User: The target is a bacterial protein containing a CopG-type ribbon-helix-helix domain. The site is mostly helical, with nonpolar side chains, several charged ones and a few loop residues.

Target sequence: MASGSDTRQRQQTLSARFNDQEAEAIREMADRAGVPVASFIRSATLNAPLPDAVRRPTVSHEVAARLLGELGRIAETLRAASTAGMVDVNNPHIAAALRDLAEMRSVCFLAMGRQP

Starting minibinder, 94 residues: DPEVEAVLDFFYTLAPRFFRVIANLRKAIRQLENSKKNKKKATKYAKKFLRMAVRMALEIKKETIKTHKDAGMDDDAKDFKKDFKKQLKKALNA

Predicted complex (target, then binder):
């Protein structure tokens, strides 16, 4: 692919001027969210809260990471058991448990500032 | 205070889902044990998942209690512990 991988999904630039206090506040907010300033501005004006807040949660990173790892092991074990025919994923109770496990993984990813 | 609330909101979001997972796995195990075909391996796998879910729920309990106590919220920790025990017992008997 070309150097730009074309490369530009966003071909329009919008500009605004800020005083020193506004610029500093916006930079601090973007830094707190863990995204580039341009991404922060676009998200704040279009889509409400940033979808991938790379902010560090106040919960111990170790605790959230440990829970995420355990949820992944359950998901892997269920996938292997399903492939081997040992678990009926069409059982409504198994399906409901799988859905809740997937949602818990998303909550843990968001708490760690990662994509689900 | 806002940081403590965010951490507690995280744990309060997760705990009910663990209780639902546990309850659903108990119901699935009961169905497998009552099956005419006696699916021993499927029952063993479901029991393994149940054990893993309970362990993770207990980790949530421990960390939530610690968060309350570190914030000086000992009465809230006591109330949470009592409710958690009640909900876990209910889920395990589903």
């Amino acid at each position: 692919m070309a150097s730009g991988s074309d490369t530009r999904q966003r071909q329009q630039t919008l500009s605004a001027r800020f005083n020193d206090q506004e610029a500093e506040a916006i930079r601090e907010m973007a830094d707190r969210a863990g995204v580039p300033v341009a991404s922060f501005i676009r998200s704040a004006t279009l889509n409400a809260p940033l979808p991938d807040a790379v902010r560090r949660p106040t919960v111990s990173h170790e605790v959230a990471a440990r829970l995420l790892g355990e949820l992944g092991r359950i998901a892997e074990t269920l996938r292997a058991a399903s492939t081997a025919g040992m678990v009926d994923v069409n059982n409504p109770h198994i399906a409901a448990a799988l859905r809740d496990l997937a949602e818990m993984r998303s909550v843990c990813f968001l708490a760690m500032g990662r994509q689900p | 205070d806002p940081e403590v609330e965010a951490v507690l909101d995280f744990f309060y979001t997760l705990a009910p889902r663990f209780f639902r997972v546990i309850a659903n796995l108990r119901k699935a195990i009961r169905q497998l044990e009552n099956s005419k075909k006696n699916k021993k391996k499927a029952t063993k796998y479901a029991k393994k998942f149940l054990r893993m879910a309970v362990r993770m729920a207990l980790e949530i309990k421990k960390e939530t209690i610690k968060t309350h106590k570190d914030a000086g919220m000992d009465d809230d920790a006591k109330d949470f512990k009592k409710d958690f025990k009640k909900q876990l017992k209910k889920a395990l008997n589903a």

How do they meet?

Model: Binder helix 1 runs from target Thr58 and Val59, past Val107, Met104 and Asp100, to His93. Binder helix 2 lies along target residues from Val63 to Met86. All structures and outcomes here are computed predictions, untested by experiment.

User: Call the best design so far the incumbent. Would swapping the starting binder for one with Phe18→Ile, Arg20→Lys and Asn24→Phe improve binding?

Model: No, a large setback is predicted. In the starting helix 1, Phe18 rests against target Leu71 and Met104, Arg20 forms a salt bridge with target Asp100, and Asn24 hydrogen-bonds to target His93. Phenylalanine cannot make that hydrogen bond, which may matter, but the variant cannot be placed reliably and no single mutation can be blamed.

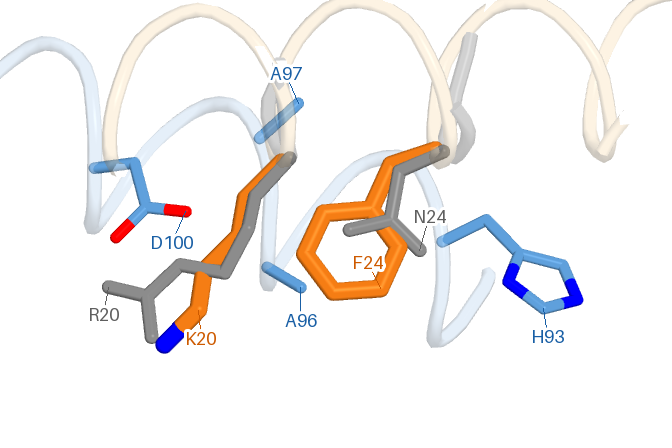
Asn24→Phe and Arg20→Lys laid onto the earlier pose, with old side chains gray, new ones orange, and target His93, Ala96, Ala97 and Asp100 blue. Dashes in these pictures mark polar contacts in a single prediction; the text follows the consensus of the predictions, so the two can differ.

User: Would one expect weaker binding with Phe10→Thr, Asn24→Thr and Phe49→Tyr?

Model: Yes, far weaker binding is expected. Binder Phe10 normally sits among target Val59, Leu67, Val107, Cys108 and Ala111, while Phe49, in helix 2, covers target Thr77 and Leu78. Both become more polar just as the partner of target His93 changes. Any of these could hurt, and there is no dependable pose to distinguish them.

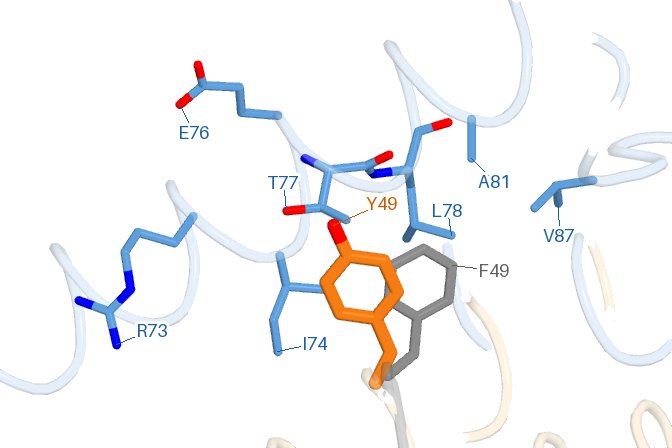
Phe49→Tyr laid onto the earlier pose, near target Thr77, Leu78 and Ala81.

User: Is Phe18→Ala predicted to improve on the incumbent?

Model: Yes, it is a predicted improvement, and this design becomes the incumbent. The ring lay against target Leu71 and Met104, whereas alanine only grazes Met104. Binder Val21 gains contact with target Asp100, and binder Met56 trades target Glu70 for Met104, although binder Arg17 loses its salt bridge to Asp100. The ring may have crowded the interface, so that removing it lets its neighbours settle.

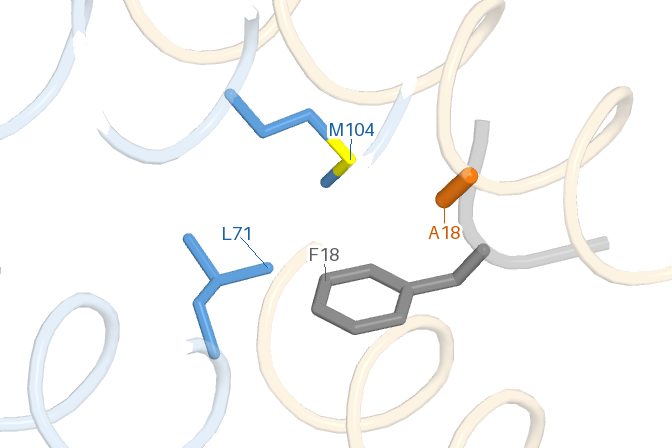
Phe18→Ala with target Leu71 and Met104.

User: With Ala18 carried forward, do Val7→Thr, Arg17→Leu and Ala28→Ile tend to improve or spoil binding?

Model: They seem to do neither in the prediction, so the incumbent stays. Along helix 1, Thr7 only brushes target Val59, where valine packed. Leu17 gives up the salt bridge to target Glu103 but lies against Asp100, Glu103 and Met104, and Ile28 reaches target His93 as well as Ile94. The salt bridge appears dispensable, unless the added packing offsets its loss.

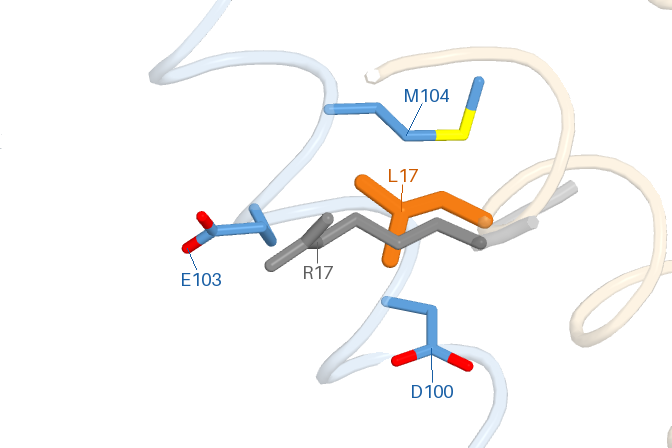
Arg17→Leu with target Asp100, Glu103 and Met104.

User: Do Ala6→Ile, Val7→Ile and Leu14→Pro strengthen the binder's hold?

Model: No, predicted binding gets weaker. Neither isoleucine keeps a steady contact, and Pro14 retains target Val107 but loses Met104. The pose shifts, and binder Phe10 loses target Val107, Cys108 and Ala111. Proline lacks the backbone hydrogen that helices use for bonding, so distortion of helix 1 is a plausible cause, though it is not isolated.

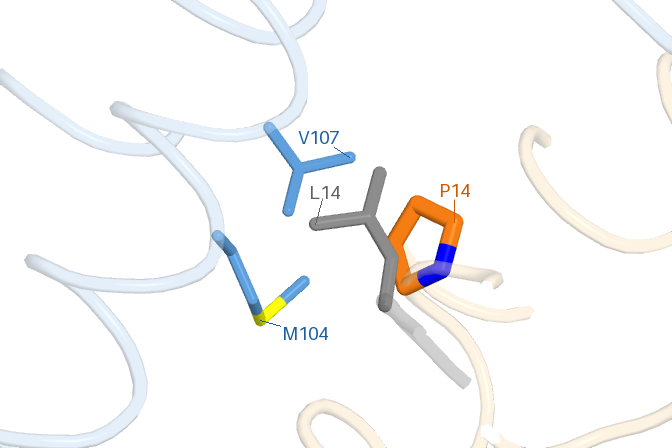
Leu14→Pro with target Met104 and Val107, the old binder laid onto the new pose.

User: Does Asn24→Thr alone improve binding?

Model: No, it makes predicted binding far worse. Thr24 still touches target His93, but the hydrogen bond is gone. Threonine's hydroxyl sits closer to the backbone than asparagine's amide and probably cannot reach the same spot. This could also help explain both earlier designs that replace Asn24.

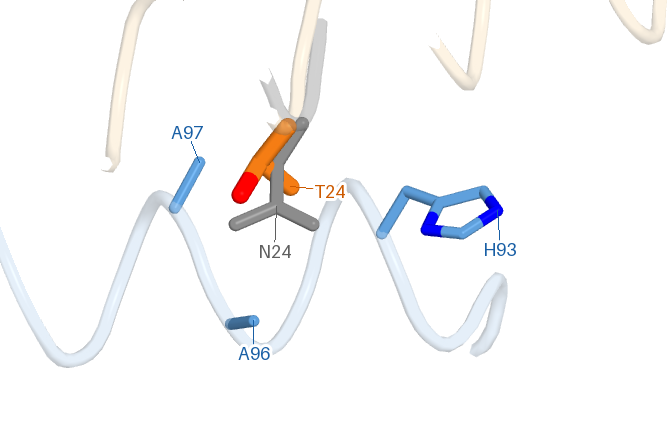
Asn24→Thr with target His93, Ala96 and Ala97.

User: Would swapping the incumbent for a design with Leu14→Lys, Leu25→Asp and Ala53→Glu help?

Model: No, a large setback is predicted. The binder adopts a different pose, with Lys14 pairing with target Glu103 in place of leucine's packing against Met104 and Val107. Asp25 stays against target Ala97, and position 53 moves from skimming target Ile74 to skimming Met104. Burying charges against nonpolar surface is costly, which probably outweighs the new salt bridge.

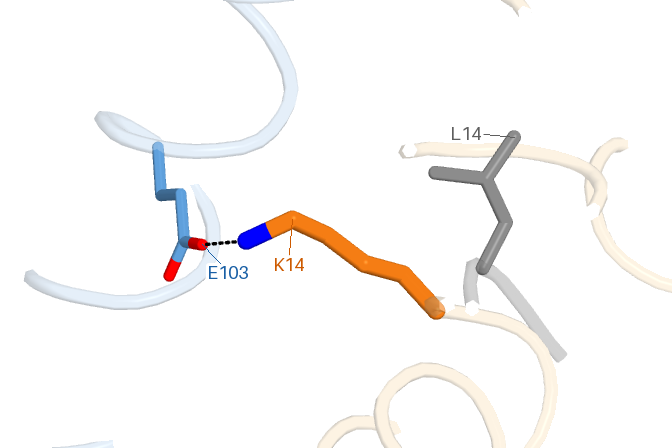
Leu14→Lys with target Glu103, the old binder laid onto the new pose.

User: Would one anticipate weaker binding from Leu14→Tyr, Ala28→Gly and Met56→Phe?

Model: Yes, much weaker binding is predicted. Tyr14 loses target Met104, Gly28 hardly reaches target Ile94, and Phe56, in helix 2, exchanges target Ile74 for Leu67. Binder Phe10, Thr13 and Arg20 also lose contacts. The new rings may crowd the interface, and glycine may loosen helix 1, but these effects cannot be separated.

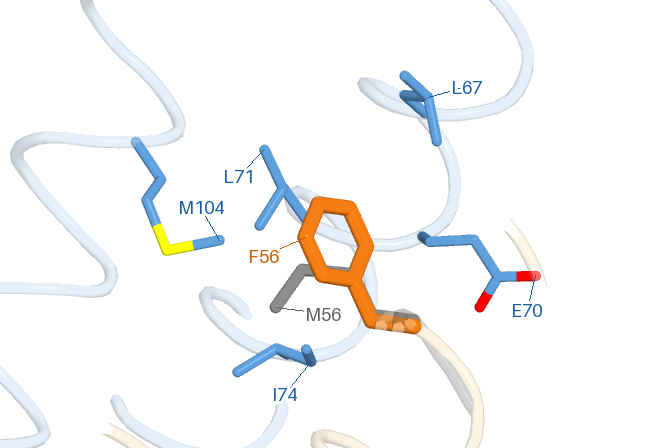
Met56→Phe with target Leu67, Leu71, Ile74 and Met104, the old binder laid onto the new pose.

User: Is Phe49→Leu predicted to be an improvement?

Model: No, it comes out roughly equal. Leucine keeps target Thr77 and Leu78 while giving up Ala81, and binder Ala42 now settles against target Met86. A smaller nonpolar side chain seems sufficient at position 49.

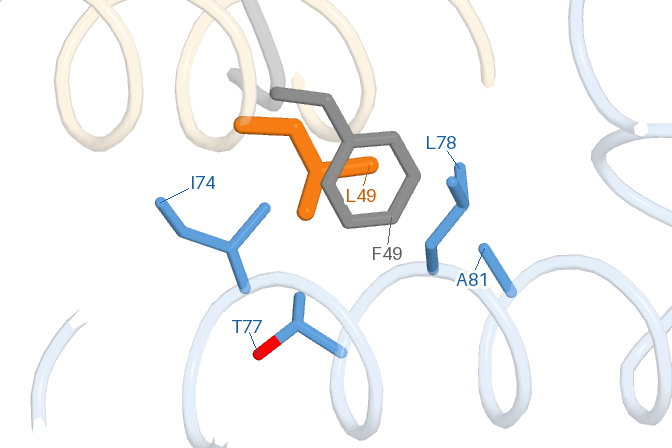
Phe49→Leu with target Ile74, Thr77, Leu78 and Ala81.

User: Does Glu3→Phe tend to improve or spoil binding?

Model: It is predicted to do neither. Glu3, near the start of helix 1, scarcely meets target Thr58, while phenylalanine rests against it. Extra contact at this edge apparently adds little.

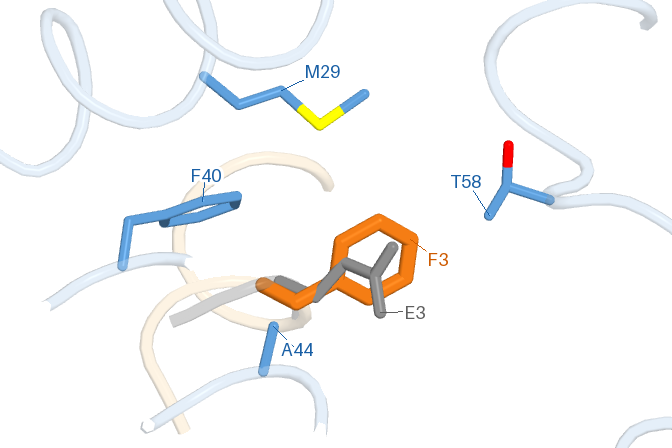
Glu3→Phe with target Met29, Phe40, Ala44 and Thr58, the old binder laid onto the new pose.

User: Does Phe11→Tyr strengthen the hold on the target?

Model: No, modelled binding stays roughly where it is. Either ring extends from helix 1 to target Val63, so the added hydroxyl seems to be accommodated without contributing.

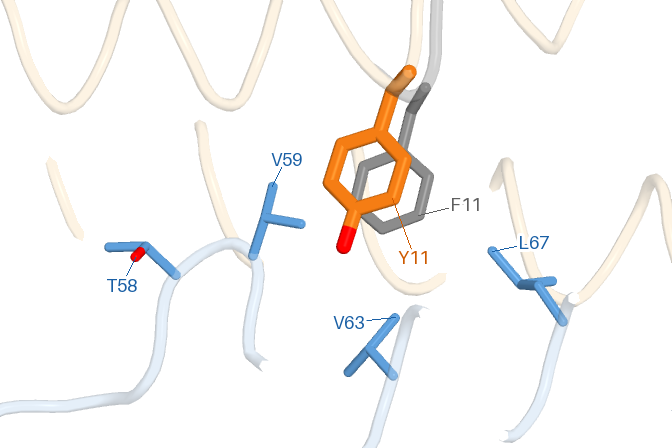
Phe11→Tyr with target Thr58, Val59, Val63 and Leu67.

User: Does Thr13→Val improve binding?

Model: No, the prediction is roughly neutral. These similarly shaped side chains both meet target Val107 from helix 1, suggesting that the contact does not depend on threonine's hydroxyl.

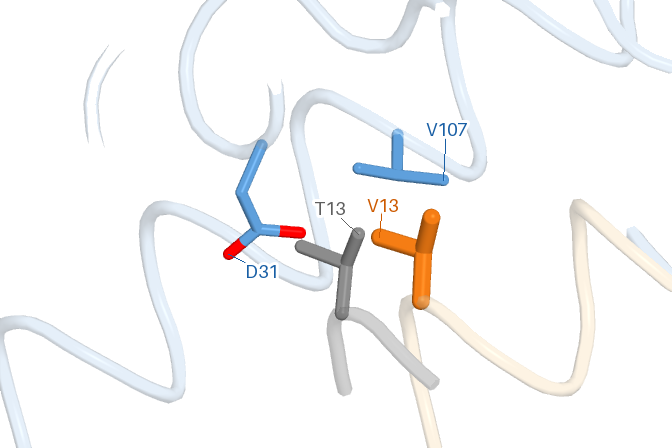
Thr13→Val with target Asp31 and Val107.

User: Would a design with Arg17→Tyr, Tyr45→Trp and Glu59→Tyr do better than the incumbent?

Model: No, it is predicted to be a lateral change. Tyr17 and Tyr59 replace salt bridges to target Glu103 and Arg66, respectively, with packing against those same residues. Trp45, in helix 2, keeps target Met86 and adds Thr77 and Ala81. Broader aromatic contact may compensate for the lost charge pairs.

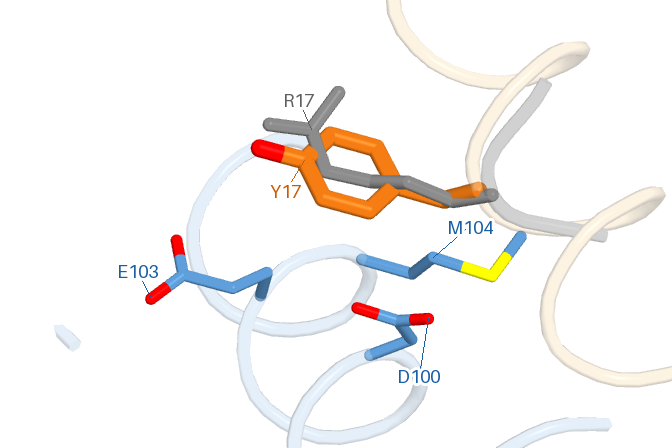
Arg17→Tyr with target Asp100, Glu103 and Met104.

User: Would one expect a design with Phe10→Tyr, Gln31→Thr and Tyr45→Phe to bind less well?

Model: Yes, weaker binding is expected. Tyr10 keeps most of its neighbours but loses target Leu67, Thr31 lacks glutamine's hydrogen bond to target Asn91, and Phe45 keeps target Met86 while adding Ala81. The missing hydrogen bond or a hydroxyl in a nonpolar pocket could be responsible; neither is tested alone.

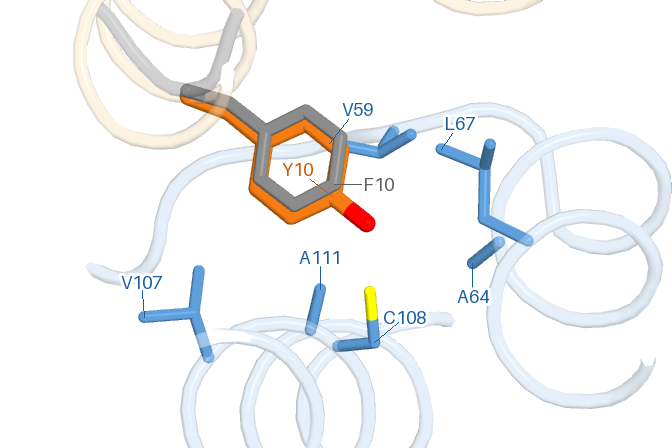
Phe10→Tyr with target Val59, Leu67, Val107, Cys108 and Ala111.

User: Are Phe10→Ile, Leu14→Val and Glu59→Trp together predicted to improve on the incumbent?

Model: No, the two designs are predicted to be about equal. Ile10 keeps only target Ala111 from the old pocket and adds Ser60, but Val14 picks up target Leu67 while retaining Met104 and Val107. Trp59 lies against target Arg66 and Leu67 without the salt bridge. A ring at position 10 thus seems replaceable, perhaps because neighbours share the packing.

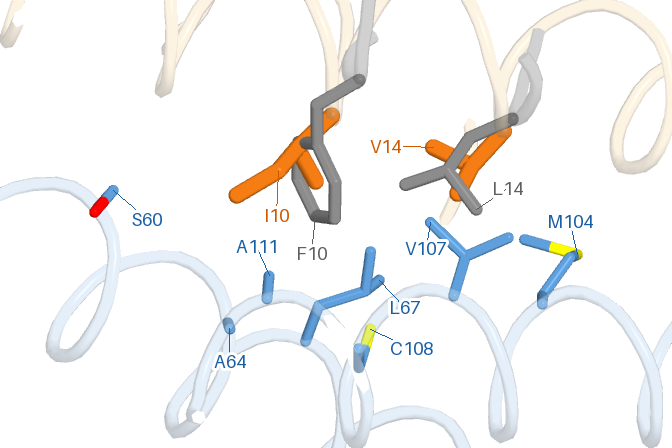
Phe10→Ile and Leu14→Val with target Ser60, Leu67, Met104, Val107 and Ala111.

User: Does Val21→Trp tend to improve or spoil binding?

Model: It tends to spoil predicted binding. Valine, in helix 1, meets target Ala97, Asp100 and Leu101. Tryptophan adds target Leu71, Ile74 and Met104, plus a backbone hydrogen bond with Asp100. However, binder Asn24 loses both its hydrogen bond and its packing with target His93. The bulky ring seems to gain surface at the expense of a more valuable interaction.

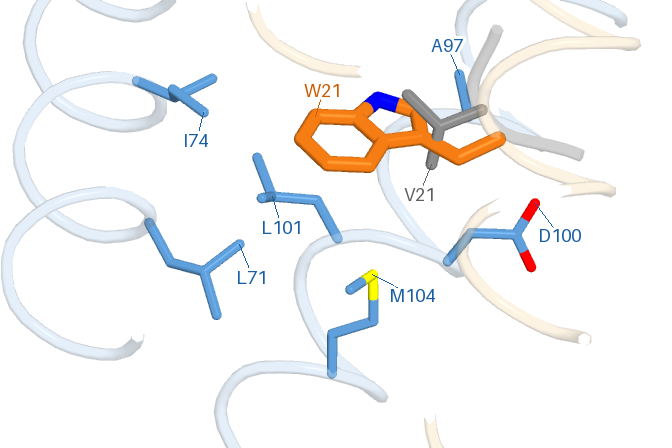
Val21→Trp with target Leu71, Ile74, Ala97, Asp100, Leu101 and Met104.

User: Do Ala42→Pro, Phe49→Ile and Met56→Val strengthen the binder's hold?

Model: Yes, predicted binding strengthens, and this design becomes the incumbent. All three lie in helix 2. Pro42 rests against target Met86, which alanine only grazed. Ile49 keeps target Thr77 and Leu78 but drops Ala81. Val56 merely brushes target Leu67, Glu70, Leu71 and Ile74, where methionine packed against Leu71, Ile74 and Met104. Less bulk may let the helix seat better, but no mutation can be credited individually.

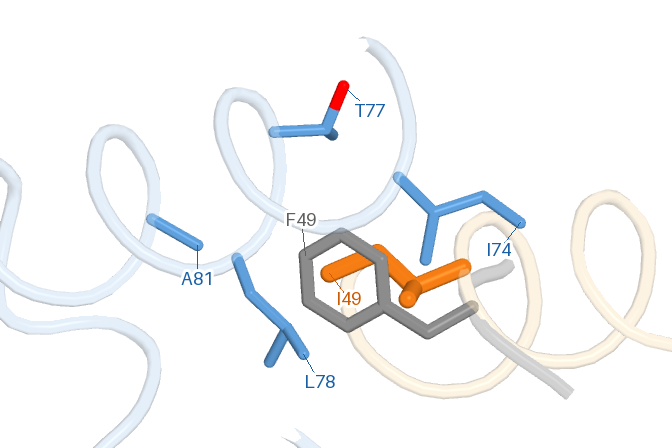
Phe49→Ile with target Ile74, Thr77, Leu78 and Ala81.

User: Which design is best overall?

Model: The one carrying Phe18→Ala, Ala42→Pro, Phe49→Ile and Met56→Val, which is predicted to be far better than the start.

Its sequence: DPEVEAVLDFFYTLAPRAFRVIANLRKAIRQLENSKKNKKKPTKYAKKILRMAVRVALEIKKETIKTHKDAGMDDDAKDFKKDFKKQLKKALNA

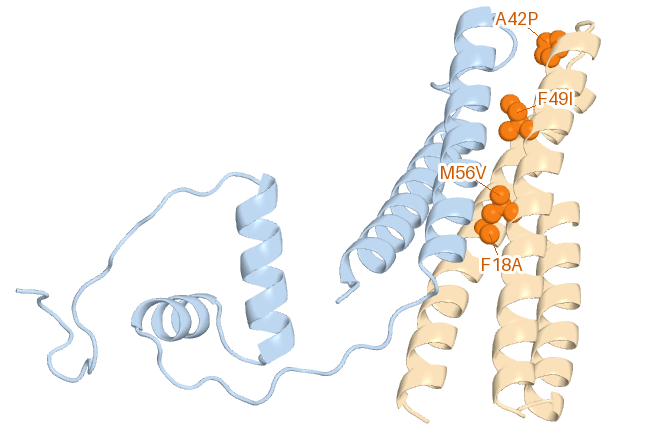
The whole final complex, with the target pale blue, the binder pale orange and side chains that differ from the start as orange spheres.

User: What does this target want from a binder?

Model: The predictions most clearly favor asparagine at binder position 24, hydrogen-bonded to target His93. Binder Gln31, bonded to target Asn91, may help too, on weaker evidence. They also favor nonpolar packing along helix 1: Phe10 in the pocket around target Val107 and Ala111, Leu14 against target Met104 and Val107, and a compact Val21 against target Ala97 and Leu101. Binder Ile10 and Val14 serve comparably in a design that also carries Trp59.

Facing target Leu71 and Met104, they favor little bulk, with alanine at binder position 18 and, less certainly, valine at 56. Helix 2 is suited by a nonpolar residue at 49 against target Thr77 and Leu78, and the best design covers target Met86 with Lys41, Pro42 and Tyr45. Binder positions 3, 11, 13, 17 and 59 tolerate the replacements tried without a clear gain.

The predictions disfavor replacing Asn24 or putting tryptophan at 21. Combined mutations also caution against proline or glycine within helix 1, charges facing the nonpolar surface, and rings at 14 or 56. Overall, they favor moderate packing that preserves the hydrogen bond to target His93 over simply adding contacts.